The target was the catalytic region of a Marinobacter lytic transglycosylase: MLDLPPPPTVPDDAPQEVVHRLEQPTPLSMECLERVATRYQVHPVILSIVARVEGGWSGAKIENTNGTYDLGLMQINTIHLDFLSQHGITEKMLQNNDCISVGFAAWYIRNVTVNQTARDSMDYFRAIARYHSKNEPYRTRYAERLQAEFTEAFGKQNGGNQ

The starting design was a 93-residue minibinder: MFKNFLKAYSVFYPEQNHETILESMKLFIKYFAPVMKISKEKLEKLEEIEEKMEEVEEDDDEEFDELFEEFDELLDEYDSEEVLAAFLGIDPN

Backbone model:
């Protein structure tokens, strides 16, 4: 046990009306973003950068060449469905519920970055890039996209010329 | 700097209005200010500006925008690479 909180979970005995409600289009509230960021100790802006690189949207279902799909705002791949079904999370929840989508992404990012000592932003982003692929060169390419997006938003140095 | 923060969040909050901007400022203060080593004086000023903006009438875009620019300008002195390092919890150098 690594002191990590579990991923988003819906109880096995949840009424079907609750499951159905969670499967309806649900935009991300600020309250949910704060709760998720606190629970998984991932800064909200990191979550936004991953979302921007993935290019997803609420309700998205995009087919991959290997027959899997990328679902929803955070483009979560269907290979995770067997694991998430053990936590009561359905495909439609990942596809349509932005809070659940972001929550799983935050859990995953924490899971792959815990116990890592990052020397710079690229080390950190390469750990996150396992979200996309564990295999080179795809992992490094994804990390480079994350760094470019972060640098464009925050990392550009002001001119040091005074 | 804060304008770039809002650009990053637009993927989650595509509508930009007084309410969403104010909530984003509160989020910035909560999560960014502690790691950016913002002076106590500057933090108090940022909070004061945010509080004034909450009192602006919803249709008074000119006053709201003037305060927004003041908030953003207080953050211009920070080095983007230092912000990145502090935000990620890594040694800036």
């Amino acid at each position: 046990m690594l002191d990590l909180p579990p991923p988003p979970t819906v109880p096995d005995d949840a009424p079907q009306e609750v499951v159905h409600r969670l499967e309806q289009p649900t935009p991300l509230s600020m309250e949910c973003l704060e709760r998720v960021a606190t629970r998984y100790q991932v800064h909200p802006v990191i979550l936004s950068i991953v979302a921007r690189v993935e290019g997803g949207w609420s309700g998205a279902k995009i087919e991959n060449t290997n027959g899997t799909y990328d679902l929803g705002l955070m483009q979560i791949n269907t290979i995770h469905l067997d694991f998430l079904s053990q936590h009561g999370i359905t495909e439609k929840m990942l596809q349509n519920n932005d809070c659940i989508s972001v929550g799983f992404a935050a859990w995953y990012i924490r899971n792959v970055t815990v116990n890592q000592t990052a020397r710079d932003s690229m080390d950190y982003f390469r750990a996150i890039a396992r979200y996309h692929s564990k295999n080179e060169p795809y992992r490094t390419r994804y990390a480079e996209r994350l760094q470019a997006e972060f640098t464009e938003a925050f990392g550009k140095q002001n001119g040091g010329n005074q | 700097m804060f304008k770039n923060f809002l650009k990053a969040y637009s993927v989650f909050y595509p509508e930009q209005n007084h309410e969403t901007i104010l909530e984003s400022m509160k989020l910035f203060i909560k999560y960014f200010a502690p790691v950016m080593k913002i002076s106590k004086e500057k933090l108090e000023k940022l909070e004061e500006i945010e509080e004034k903006m909450e009192e602006v009438e919803e249709d008074d875009d000119e006053e709201f925008d003037e305060l927004f620019e003041e908030f953003d300008e207080l953050l211009d002195e920070y080095d983007s690479e230092e912000v990145l390092a502090a935000f990620l919890g890594i040694d800036p150098n």

The site was largely helical and nonpolar. From the binder's helix 1, F12 lay among target L28, L33, L47 and L73, while K7 formed a salt bridge with target E152. Binder helix 2 ran past target M30, P44 and V45, and helix 5 covered target H43, Y124, F150 and F154. All structures and binding changes described here were computed rather than measured.

Each trial altered the best design so far, called the reference, and was judged against it.

## Trial 1: D76N

Compared with the starting design, D76N was predicted to preserve affinity. Neither aspartate nor asparagine made steady contact with the target from this loop, so the charge probably mattered little. The start remained the reference.

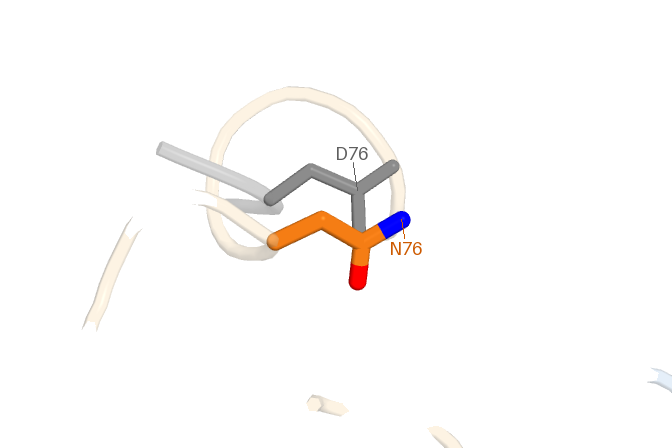
D76N, with the old side chain gray and the new one orange; target residues, blue in other close-ups, are too distant to appear. Dashes in these pictures mark polar contacts in a single prediction; the description keeps to bonds found in a majority of the models.

## Trial 2: A8T

With A8T in the sequence, computed affinity was essentially unchanged. In helix 1, alanine had only grazed target V45, S48 and R52, whereas threonine rested against S48, R52 and A153. There was apparently room for a slightly larger side chain but no reward for it, and alanine stayed.

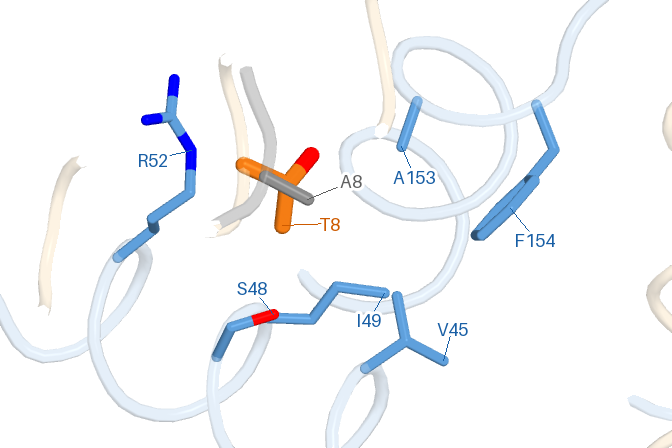
A8T among target V45, S48, I49, R52, A153 and F154.

## Trial 3: E23Q

If tested, E23Q was expected to come out level with the reference. Both side chains leaned on target M30 from helix 2, suggesting that this contact used their shared carbon stem and did not need a charge. The substitution was not kept.

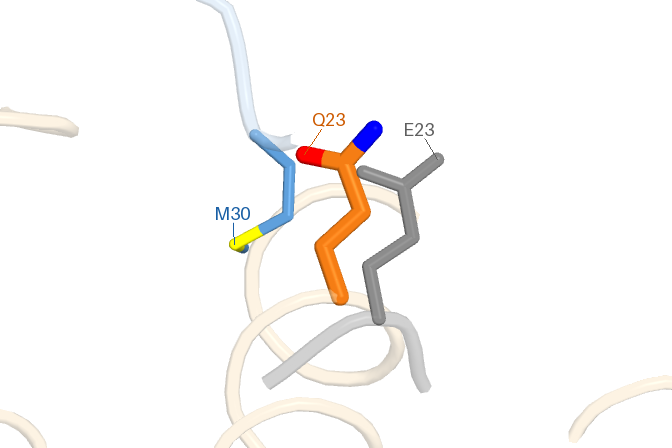
E23Q beside target M30.

## Trial 4: F12L

With F12L, the modelled association seemed to hold. Leucine in helix 1 still met target L28, L33, S48 and L73, though it gave up the ring's contacts with L47, A51 and V102. A smaller hydrophobic residue appeared sufficient for this pocket, but it offered no advantage and F12 remained.

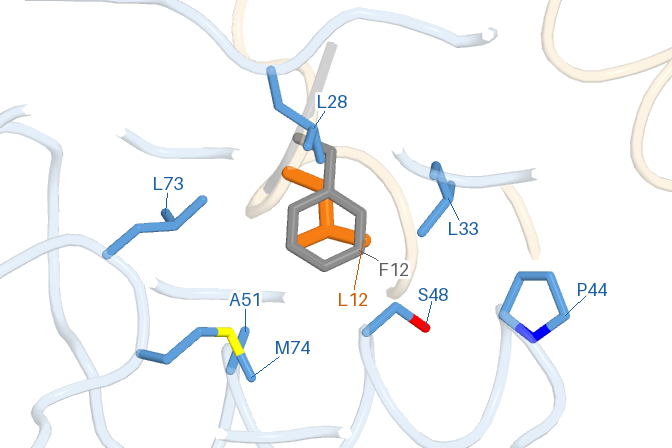
F12L with target L28, L33, S48, A51 and L73 among its neighbours.

## Trial 5: F32M

The predicted effect of F32M was favorable for binding. Phenylalanine in helix 2 had touched target V45 and F154; methionine kept both and reached H43 as well. Next door, binder Y31 gained a backbone hydrogen bond to H43. A flexible nonpolar chain may have let the helix settle better than a rigid ring did. This variant became the reference.

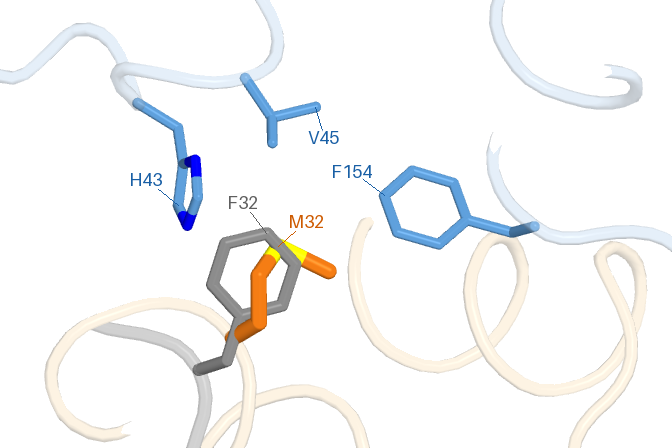
F32M beside target H43, V45 and F154.

## Trial 6: I90V

Variant I90V showed no real change in computed affinity. Isoleucine in this loop only brushed target R119 and D120, and the shorter valine had no lasting contact. So marginal an interaction was probably cheap to lose. The reference kept I90.

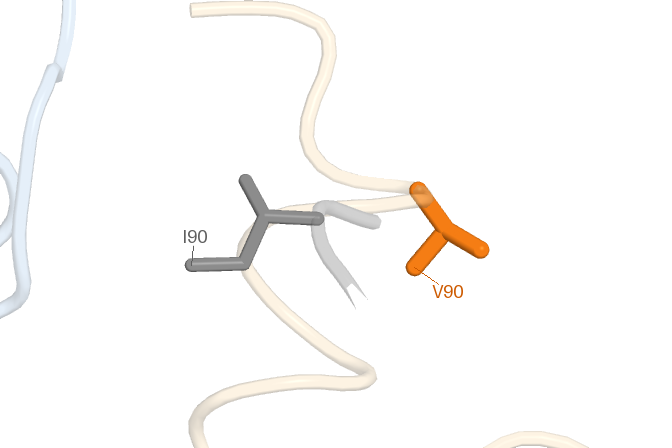
I90V, with the old binder overlaid on the new pose and no target residue near enough to draw.

## Trial 7: F5M

Relative to the reference, F5M was predicted to maintain affinity. The helix 1 ring had lain against target V45 and F154, while methionine only skimmed A153 and F154. Binder L27 picked up target L33, but Y9 lost it. The contacts did not make clear why looser packing was tolerated, and F5 was retained.

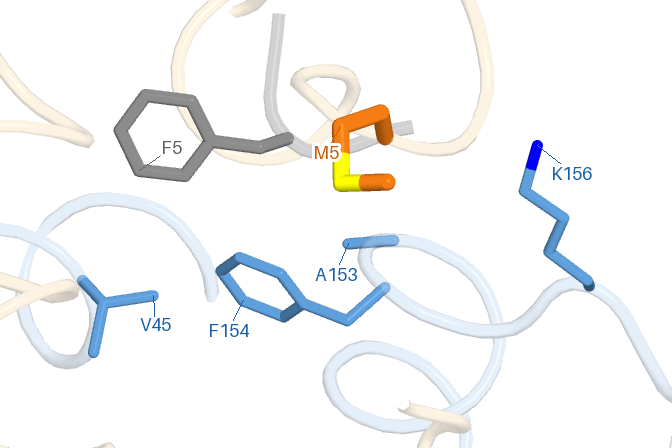
F5M near target V45, A153, F154 and K156.

## Trial 8: E77A

Once E77A was introduced, predicted affinity stayed about the same. The loop glutamate had made glancing contact with target K156, which alanine lost. Opposite charges exposed to water often contribute little, and that may have applied here. The reference did not change.

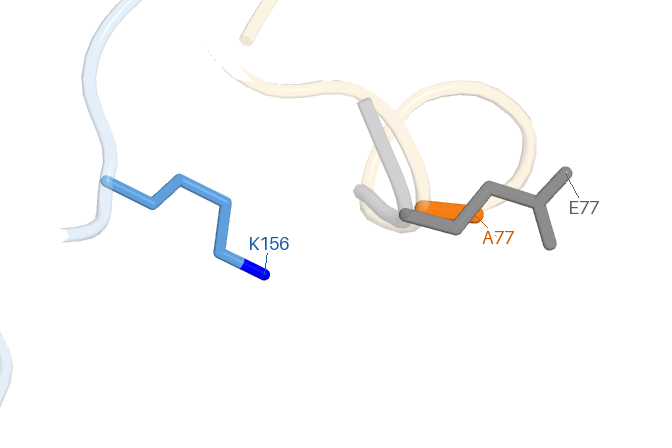
E77A near target K156.

## Trial 9: Y78L

Y78L was expected to fall behind the reference in a binding test. The loop tyrosine had lightly touched target F154 and K156, whereas leucine made no steady contact. Binder S80 also lost its packing against target T151 and F154, so the ring may have helped position nearby helix 5. Tyrosine stayed.

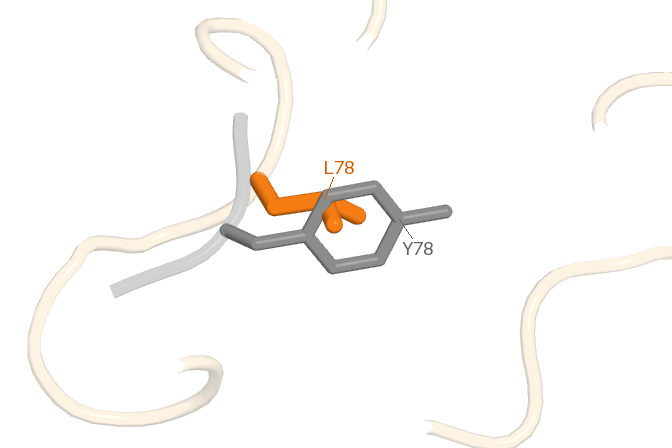
Y78L, with the old binder superimposed on the new pose and no target residue within drawing range.

## Trial 10: V83M

With V83M, the modelled association seemed to deteriorate. Valine in helix 5 had sat against target F150 and F154. Methionine kept only F154, and binder M1 and M32 lost their contacts with that ring. The longer chain plausibly disturbed a shared nonpolar cluster, and it was set aside.

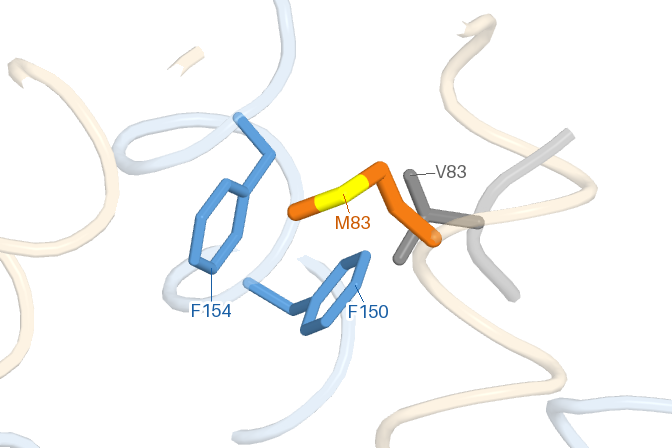
V83M beside target F150 and F154.

## Trial 11: F87I

F87I had a favorable computed effect on binding. Isoleucine in helix 5 preserved the ring's contacts with target H43, V45, I46 and F150, giving up Y124. Binder L88 now reached target I46, and Y9 hydrogen-bonded to the backbone of target P44. Although some packing was lost elsewhere, the compact side chain may have fitted this nonpolar patch more comfortably. F87I joined F32M in the reference.

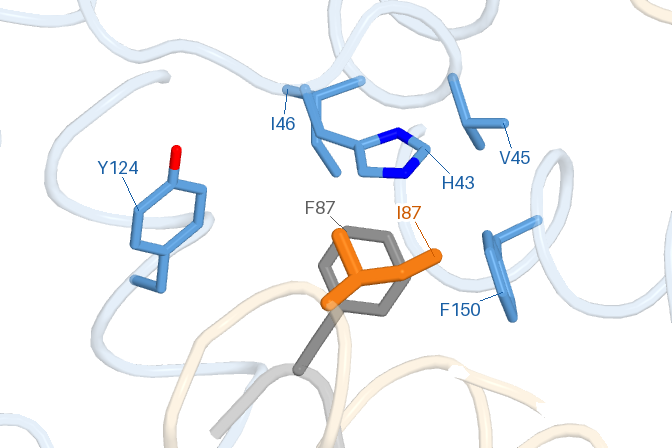
F87I among target H43, V45, I46, Y124 and F150.

## Trial 12: Y31F

Variant Y31F showed a large gain in predicted affinity. Tyrosine in helix 2 had contacted target E34 and P44 and made a backbone hydrogen bond to H43. Phenylalanine kept all of this and added packing against A37 and H43. Farther away, binder K7 came to lie against target E152 and hydrogen-bonded to its backbone.

The substitution removed only a hydroxyl group. Burying a hydroxyl without a good partner is costly, so its removal may have let the ring sit closer to the target. Y31F was carried forward.

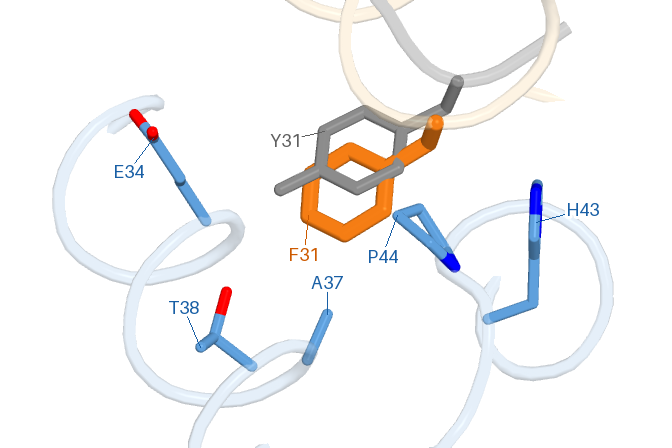
Y31F beside target E34, A37, T38, H43 and P44.

## Trial 13: A8F

Against the new reference, A8F was predicted to reduce affinity. The helix 1 alanine had lightly touched target S48, I49, R52, A153 and F154; phenylalanine pressed on all of them and on V45. However, binder K7 lost its hydrogen bonds with target R52 and the E152 backbone. Since threonine had been tolerated earlier, the ring probably exceeded the available space, and it was not kept.

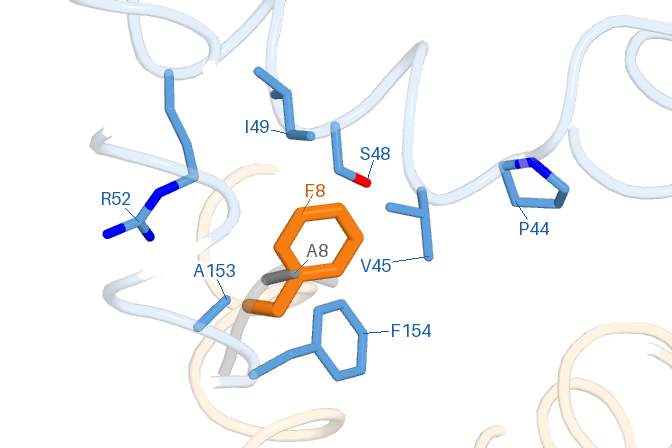
A8F among target P44, V45, S48, I49, R52, A153 and F154.

## Trial 14: L84F

With L84F in place, computed affinity was lower. Leucine in helix 5 had nestled against target S121, F125 and F150, while phenylalanine shifted to F150, F154 and G155. Binder K7 also lost packing against target E152 and A153. The ring may have been too bulky for leucine's niche, and L84 remained.

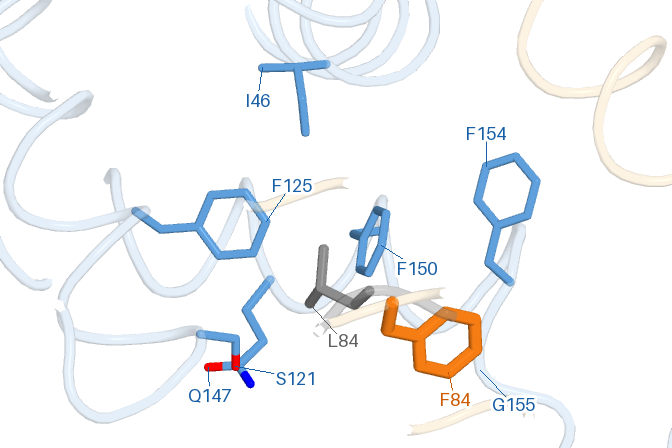
L84F with target S121, F125, F150, F154 and G155 among its neighbours.

## Trial 15: L27F

If tested, L27F was expected to come out far behind the reference. Leucine in helix 2 had touched target M30 and E34; phenylalanine exchanged E34 for P44. Binder N4 and K7 lost their hydrogen bonds to the backbone of target A153 and E152, respectively. Extra bulk on helix 2 may therefore have displaced helix 1. The substitution was dropped.

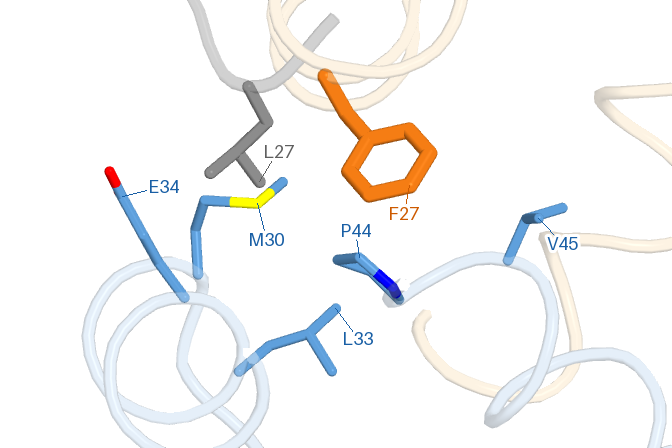
L27F near target M30, L33, E34, P44 and V45.

## Trial 16: V11L

With V11L, the predicted association appeared to weaken. Valine in helix 1 had rested on target S48, A51 and R52. Leucine lost S48, and binder K7 no longer packed against target E152, although new contacts formed elsewhere. The shorter valine probably matched this surface better, and it stayed.

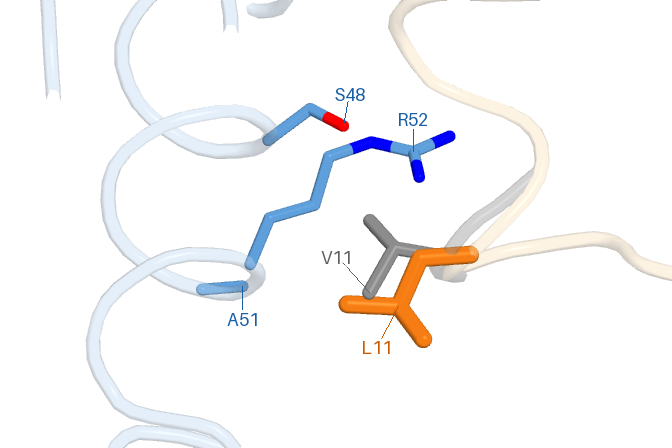
V11L beside target S48, A51 and R52.

## Trial 17: F5I

The computed effect of F5I was strongly unfavorable for binding. The side chain's contact moved from target V45 to F154, and binder N4 and K7 lost their hydrogen bonds to the backbone of target A153 and E152. Losing V45 was unlikely to be the whole cause, because methionine had given it up without penalty in an earlier reference. Isoleucine branches close to the backbone and may have altered how helix 1 sat. F5 was kept.

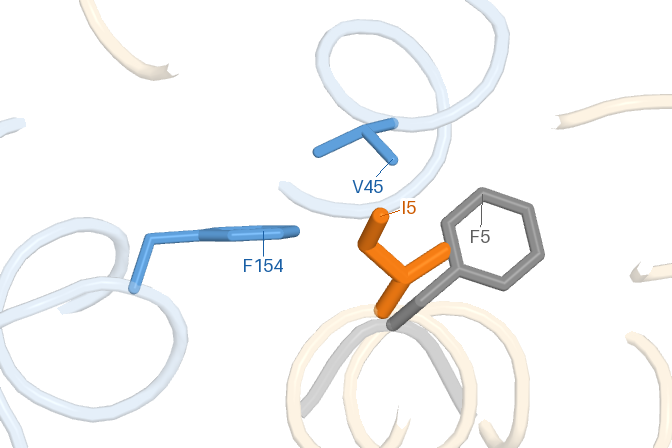
F5I near target V45 and F154.

## Trial 18: Y9M

Variant Y9M showed a gain in modelled affinity. Tyrosine in helix 1 had lain against target M30 and L33, whereas methionine turned to P44 and V45. Binder S10 gained a hydrogen bond to target R52, and M32 and Y78 settled on target F154, while F12 lost target V102 and I87 lost target F150. A pliable nonpolar chain may have suited the surface around P44 better than a polar-tipped ring. This variant became the reference.

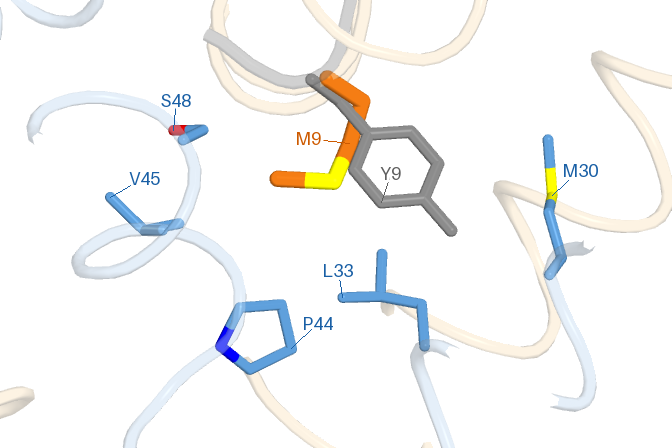
Y9M among target M30, L33, P44, V45 and S48.

## The resulting design

The best design overall was Y9M/Y31F/F32M/F87I: MFKNFLKAMSVFYPEQNHETILESMKLFIKFMAPVMKISKEKLEKLEEIEEKMEEVEEDDDEEFDELFEEFDELLDEYDSEEVLAAILGIDPN

It was predicted to bind far better than the start, and its interface was modelled with confidence.

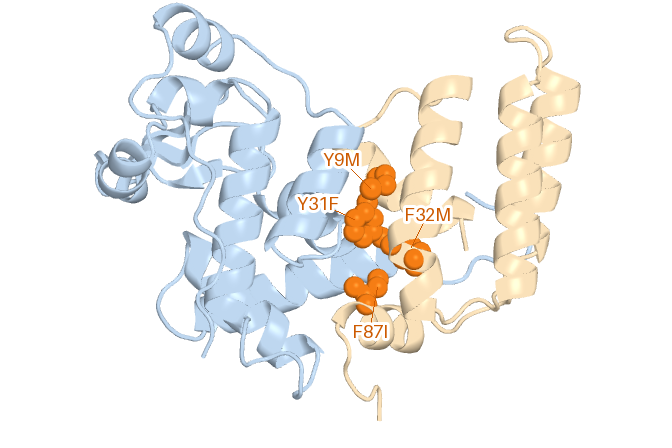
The final complex, with the target pale blue, the binder pale orange and the side chains that differ from the start as orange spheres.

## What the target wanted from a binder

The predictions favored well-fitted nonpolar side chains around target H43, P44, V45 and I46: flexible methionines at binder positions 9 and 32, a compact isoleucine at 87 and, above all, a ring without a hydroxyl at 31. Around this core, binder F12 and Y13 covered the patch at target L28 and L33, with leucine also acceptable at 12. V11, L27, Y78, V83 and L84 each did better than the alternative tried.

The predictions also favored keeping binder N4 and K7 close to target E152 and A153, as their contacts there repeatedly weakened in poorer variants. Removing the charge at binder position 23, 76 or 77, or shortening residue 90, made little difference.

The changes to avoid, by these predictions, were aromatic rings at binder positions 8, 27 and 84, longer chains at 11 and 83, leucine at 78 and isoleucine at 5. Added bulk was generally disfavored, even when the larger side chain touched more of the target.